# An antibody Fv against a Bacteroidota acyltransferase

Target acyltransferase: MISKLFIWLCVRWFRFTGWHISKPIPQSLRQYVLVVAPHTSNIDFFVGVAARKVMKLNVKFIAKKELFSFPIKGLILNLGGFPVDRSIKGSLVDQMAKNFENINDFAITVAPEGTRSKVNTWKTGFYHIALKAEVPIVMCGFDYQKKWIISSEPFFPSGDIESDFIKMHKFFGKIVSKYPKKAGYS

Starting Fv: VH: EVQLVQSGAEVKKPGESLKISCKGSGYTEGTYTIGWVRQMPGEGLEWLGIIHIALSEWKYSPSFQGQVTISVDKSINTAYLHWSSLKASDTAMYFCARMPRPARLLLDGEVDSGPWGQGTLVTVSS VL: EIQMTQSPSTLSASVGDRVTITCRASQSNTNNIAWYQQKPGKAPKLLIYKGSFLVSGVPSRFSASGSGTEFTLTISGLQPDDFATYYCQQHDLDSTAFGQGTKVEIK

The site on the target joined two helical segments, around Glu101 and Lys132, to loops bearing Leu29, Glu134 and Phe156. It offered both charged groups and nonpolar surface.

All structures and effects described here came from computational prediction, and none was confirmed by experiment. Each antibody chain is numbered sequentially. Every mutant was made from, and compared with, the best design so far, called the parent.

## CDR-H3 and CDR-H2

The first mutant carried heavy-chain p.Arg104Tyr, replacing an arginine that lay against target Phe156. As a binder, it was predicted to be far inferior to the parent. No reliable pose emerged, so its contacts could not be read. A rigid, neutral ring may have been a poor substitute for a long, flexible cation.

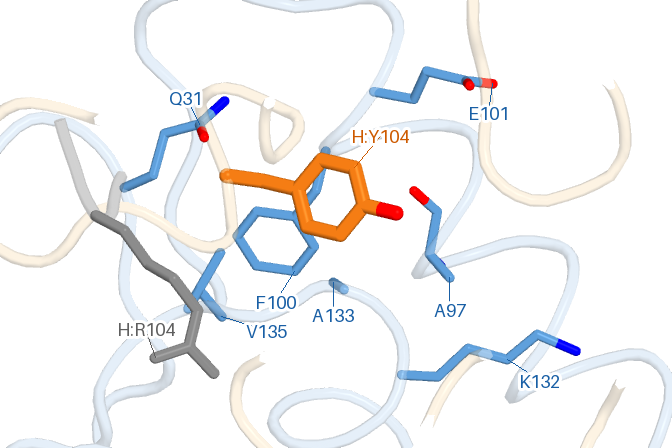
Heavy-chain p.Arg104Tyr laid onto the parent's pose, with the old side chain gray, the new one orange and target residues, including Phe100, Glu101 and Val135, blue. These views use one predicted model apiece and draw its polar contacts as dashes; the description keeps to bonds found in a majority of the models.

Heavy-chain p.Leu55Trp enlarged a CDR-H2 residue that rested on target Leu131 and Lys132. Computed binding strength was much lower than the parent's. Tryptophan kept both neighbors and reached target Val93 and His128, while light-chain Lys50 gained a hydrogen bond to the backbone of target Phe100. These additions did not explain the loss, though the bulky indole may have strained the fit.

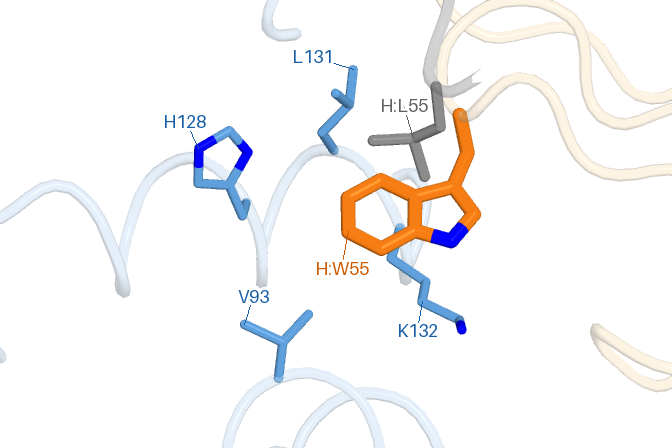
Heavy-chain p.Leu55Trp with target Val93, His128, Leu131 and Lys132.

## Loops facing target Glu134, Glu101 and Arg30

Heavy-chain p.Thr33Val was combined with light-chain p.Leu93Tyr. The threonine had hydrogen-bonded to target Glu134; the leucine had packed against target Ala97 and Glu101, bonding to the latter through its backbone. The pair weakened the modelled interaction. Valine, lacking a hydroxyl, only grazed Glu134, and tyrosine kept the backbone bond but lost the packing. Either change could have been responsible.

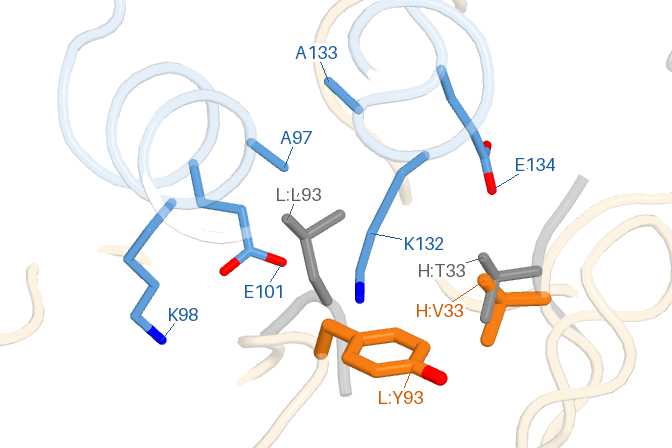
Heavy-chain p.Thr33Val and light-chain p.Leu93Tyr with target Ala97, Glu101 and Glu134.

Heavy-chain p.Leu106Gln altered a CDR-H3 residue that just brushed target Arg30. It was expected to strengthen the complex, and this mutant became the parent. Glutamine touched Arg30 just as lightly, while light-chain Phe53 settled against target Asn104. The contacts gave no clear cause, but a polar amide plausibly suited this charged edge better than leucine.

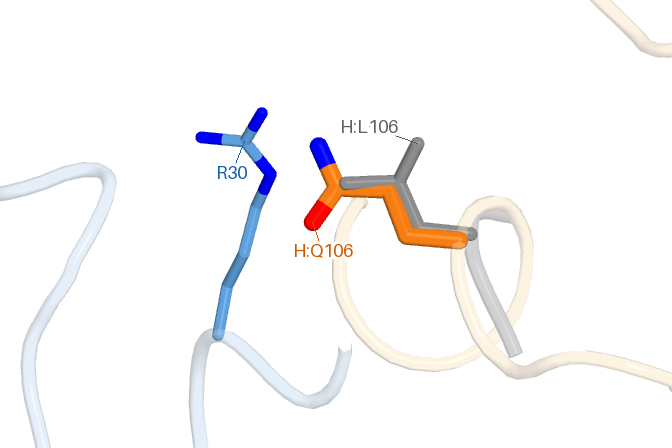
Heavy-chain p.Leu106Gln beside target Arg30.

Light-chain p.Leu93Ile rebranched the CDR-L3 leucine that met target Ala97 and Glu101. The mutant was a poorer predicted binder than the parent. Isoleucine retained the packing and added target Lys132, and light-chain Asp92 gained a salt bridge to target Lys98. However, the backbone bond to Glu101 disappeared, which may have outweighed those gains in this pose.

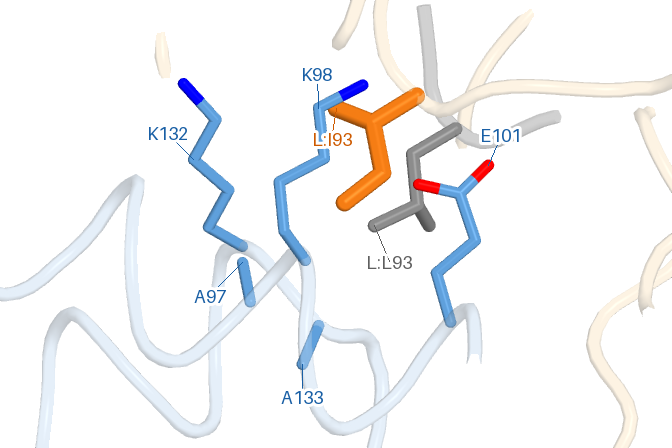
Light-chain p.Leu93Ile with target Ala97, Lys98, Glu101 and Lys132.

Heavy-chain p.Pro100Asp replaced a CDR-H3 proline that had no consistent target contact. Predicted binding fell far below the parent's. Aspartate found no steady partner either, and light-chain Lys50 lost its bond to the backbone of target Glu101. The effect was probably indirect: this parent may have relied on proline to restrain the loop.

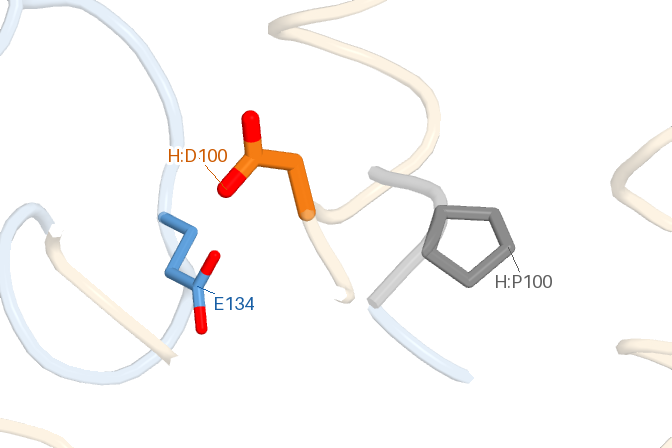
Heavy-chain p.Pro100Asp near target Glu134, with the parent laid onto the new pose.

## CDR-H1

Heavy-chain p.Glu29Val and p.Thr33Gln came together. The glutamate had skimmed target Pro157, and the threonine had bonded to target Glu134. In the prediction, the pair loosened the interaction. Valine made no lasting contact, whereas glutamine both bonded to and packed against Glu134. Light-chain Leu93 and Asp94 also engaged target Lys98. The contacts left the decline unexplained, and neither change could be singled out.

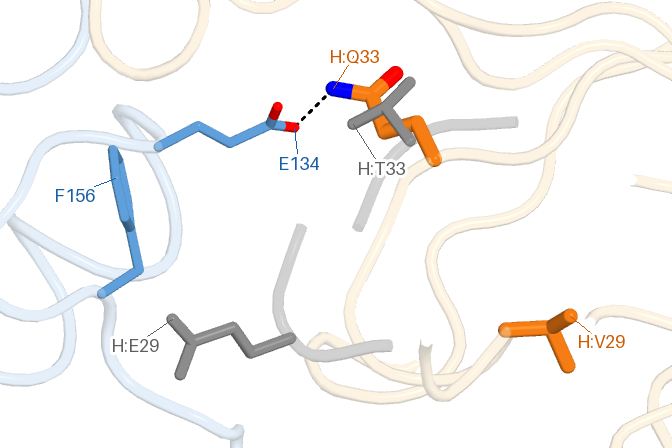
Heavy-chain p.Glu29Val and p.Thr33Gln with target Glu134 and Phe156.

Heavy-chain p.Thr33Tyr alone put an aromatic ring in place of the same Glu134-bonded threonine. It was expected to weaken the complex. Tyrosine leaned on target Glu134 and bonded instead to the backbone of target Lys132. Light-chain Asp94 gained a salt bridge to target Lys98, but light-chain Lys50 lost its bond to target Glu101, and light-chain Phe53 left target Asn104. The ring perhaps fitted awkwardly within the loop as it stood.

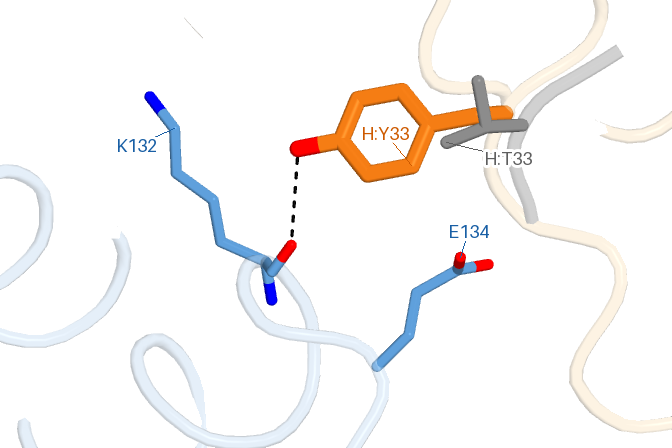
Heavy-chain p.Thr33Tyr with target Lys132 and Glu134.

The next mutant joined heavy-chain p.Thr31Gly to p.Thr33Tyr. Thr31 had no regular target partner, while Thr33 still held target Glu134. This combination was predicted to bind better and became the parent, retaining Gln106. Gly31 formed a backbone-to-backbone hydrogen bond with target Ser158. Tyr33 packed on target Lys132, bonded to its backbone, and used its own backbone to bond to Glu134.

The charges also regrouped. Heavy-chain Arg98 paired with target Glu134, while heavy-chain Arg101 moved its salt bridge from there to target Glu101 and bonded to the backbone of target Ala133. The same two light-chain contacts were lost as with tyrosine alone, so they were evidently dispensable here. Glycine made the difference in the presence of Tyr33, probably by letting the loop approach more closely, but it was never tried alone.

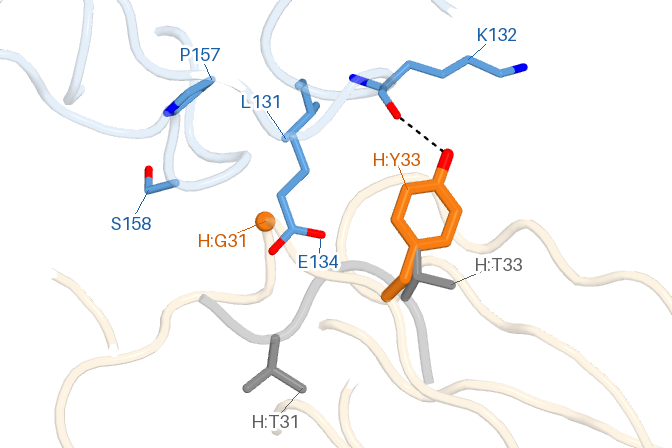
Heavy-chain p.Thr31Gly and p.Thr33Tyr with target Lys132, Glu134 and Ser158, the parent laid onto the new pose.

## The rim of the interface

Light-chain p.Leu93Ile was tried in the new parent, where the leucine barely reached target Glu101. Computed binding strength stayed about level. This time isoleucine made a backbone hydrogen bond to Glu101. With the leucine contributing so little, there was presumably less to lose.

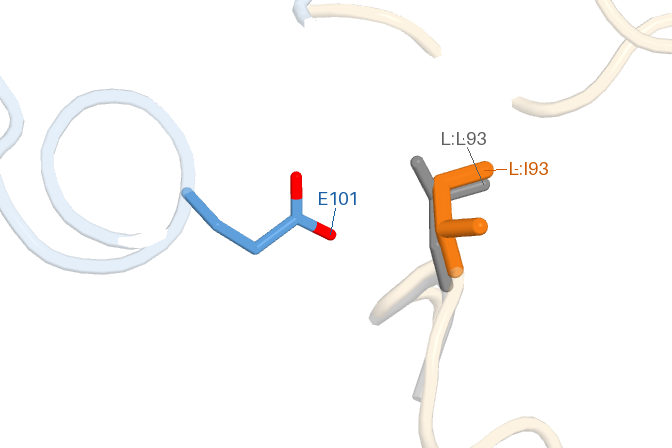
Light-chain p.Leu93Ile beside target Glu101.

Heavy-chain p.Trp58Ile shrank a CDR-H2 residue with no persistent target contact. It left the modelled interaction essentially unaltered. Isoleucine also stayed clear of the target, suggesting that this side chain played little part in recognition.

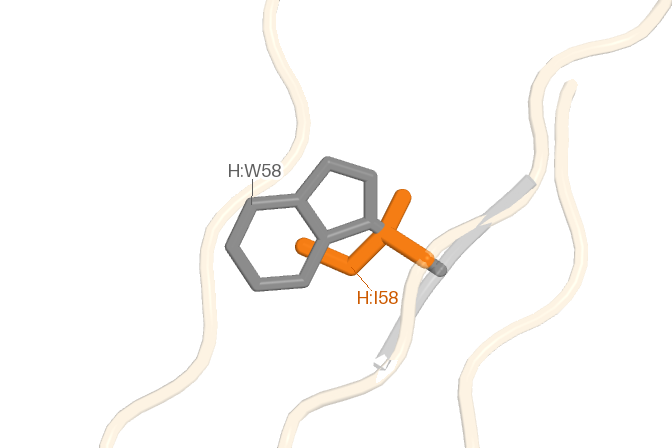
Heavy-chain p.Trp58Ile, with no target residue close enough to be drawn.

Heavy-chain p.Pro100Asp was also revisited, with the proline still making no steady contact. The complex was expected to remain about as strong. Aspartate sat near the like charge of target Glu134, and heavy-chain Arg98 lost its salt bridge there. Hydrogen bonds from heavy-chain Arg101 to target Ala133 and from light-chain Asn32 to target Glu101 also vanished. In exchange, heavy-chain Gln106 engaged target Ser28 and Arg30, and light-chain Lys50 regained the Glu101 backbone. Gains and losses apparently balanced in this parent, unlike the earlier one.

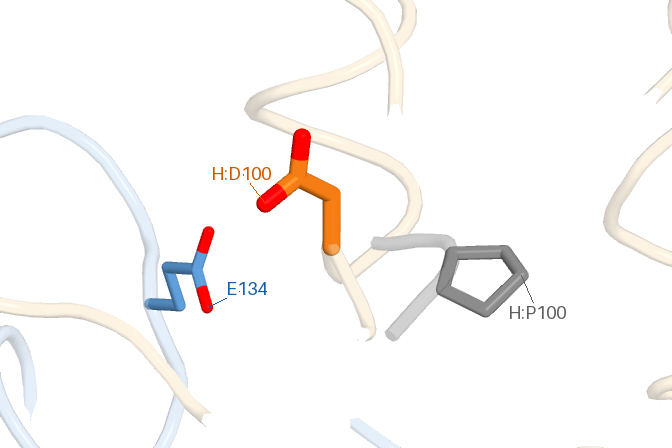
Heavy-chain p.Pro100Asp near target Glu134.

## The CDR-H3 tip and the light-chain flank

Heavy-chain p.Arg104Tyr was paired with p.Gln106Tyr. By now the arginine packed against target Phe156 and Glu134 and formed a salt bridge with the latter, while the glutamine lightly touched target Arg30. The mutant was a much poorer predicted binder, and no trustworthy pose was found. Losing the arginine could have sufficed, given the first mutant, but the second tyrosine's share was unknown.

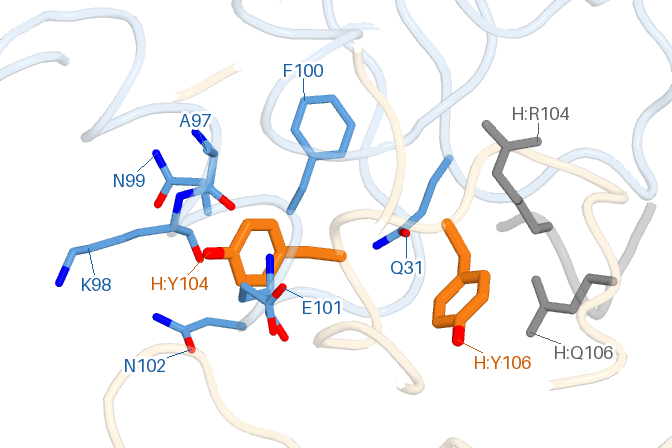
Heavy-chain p.Arg104Tyr and p.Gln106Tyr laid onto the parent's pose, with target residues including Gln31, Phe100 and Glu101.

Heavy-chain p.Arg104Ser put a small polar residue in place of the arginine spanning target Glu134 and Phe156. Computed binding strength dropped sharply. The pose shifted, leaving serine in faint contact with target Gln31 and Asn104, and heavy-chain Arg101 lost its links to target Glu101 and Ala133. New contacts elsewhere did not compensate. With both tyrosine and serine faring badly, the position appeared to need arginine's combination of reach and positive charge.

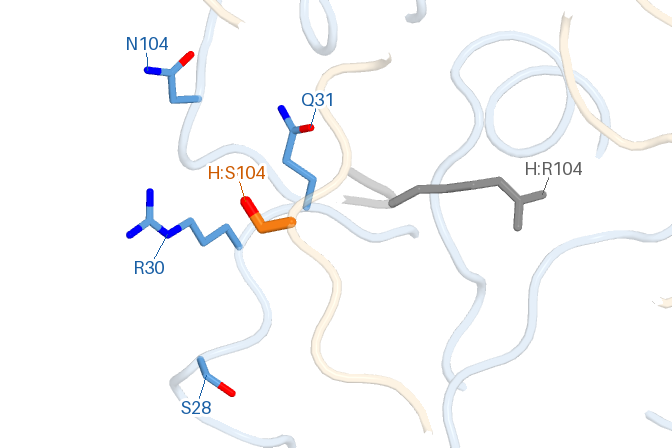
Heavy-chain p.Arg104Ser with target Ser28, Arg30, Gln31 and Asn104, the parent laid onto the new pose.

Light-chain p.Thr30Tyr accompanied light-chain p.Phe53Leu. The threonine had grazed target Asn102, and the phenylalanine no longer had a steady partner. Together they left the predicted interaction much as it was. Tyrosine packed against Asn102, while leucine remained unengaged. Both positions seemed peripheral, although opposing effects could not be excluded.

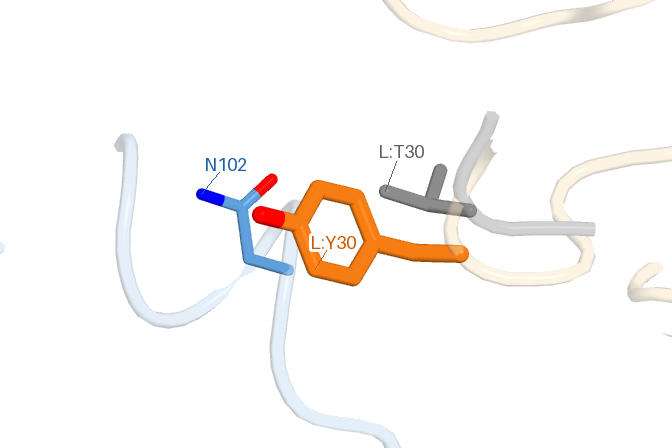
Light-chain p.Thr30Tyr beside target Asn102.

## The assembled interface

The best design carried heavy-chain p.Thr31Gly, p.Thr33Tyr and p.Leu106Gln. It was predicted to bind better than the starting Fv, and its interface was modelled with confidence.

Final Fv: VH: EVQLVQSGAEVKKPGESLKISCKGSGYTEGGYYIGWVRQMPGEGLEWLGIIHIALSEWKYSPSFQGQVTISVDKSINTAYLHWSSLKASDTAMYFCARMPRPARLQLDGEVDSGPWGQGTLVTVSS VL: EIQMTQSPSTLSASVGDRVTITCRASQSNTNNIAWYQQKPGKAPKLLIYKGSFLVSGVPSRFSASGSGTEFTLTISGLQPDDFATYYCQQHDLDSTAFGQGTKVEIK

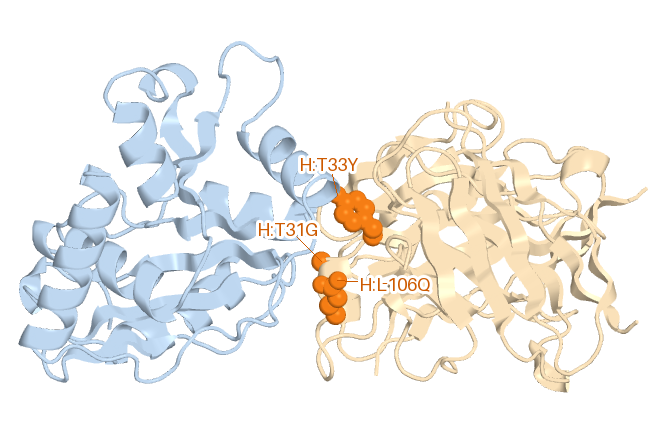
The final complex, with the target pale blue, the Fv pale orange and the side chains that differ from the start as orange spheres.

The predictions favored long, positive heavy-chain side chains facing the target's glutamates: Arg98 and, most clearly, Arg104 at Glu134, and Arg101 at Glu101. Acidic heavy-chain Glu57 and light-chain Asp94 met target Lys132 and Lys98, and heavy-chain Leu107 covered the nonpolar patch of target Leu29, Pro136, Pro154 and Phe156. Of these binder residues, only Arg104 was tested by substitution.

In the heavy chain, they also favored Gly31 together with Tyr33, which bonded to the target backbone at Ser158 and Lys132, a moderately sized leucine at 55, and polar glutamine at 106. They argued against replacing Arg104, placing tryptophan at 55, or introducing Tyr33 without Gly31. Heavy-chain Asp100 and light-chain Ile93 were at best neutral, depending on the parent. Added contacts alone were a poor guide to predicted binding.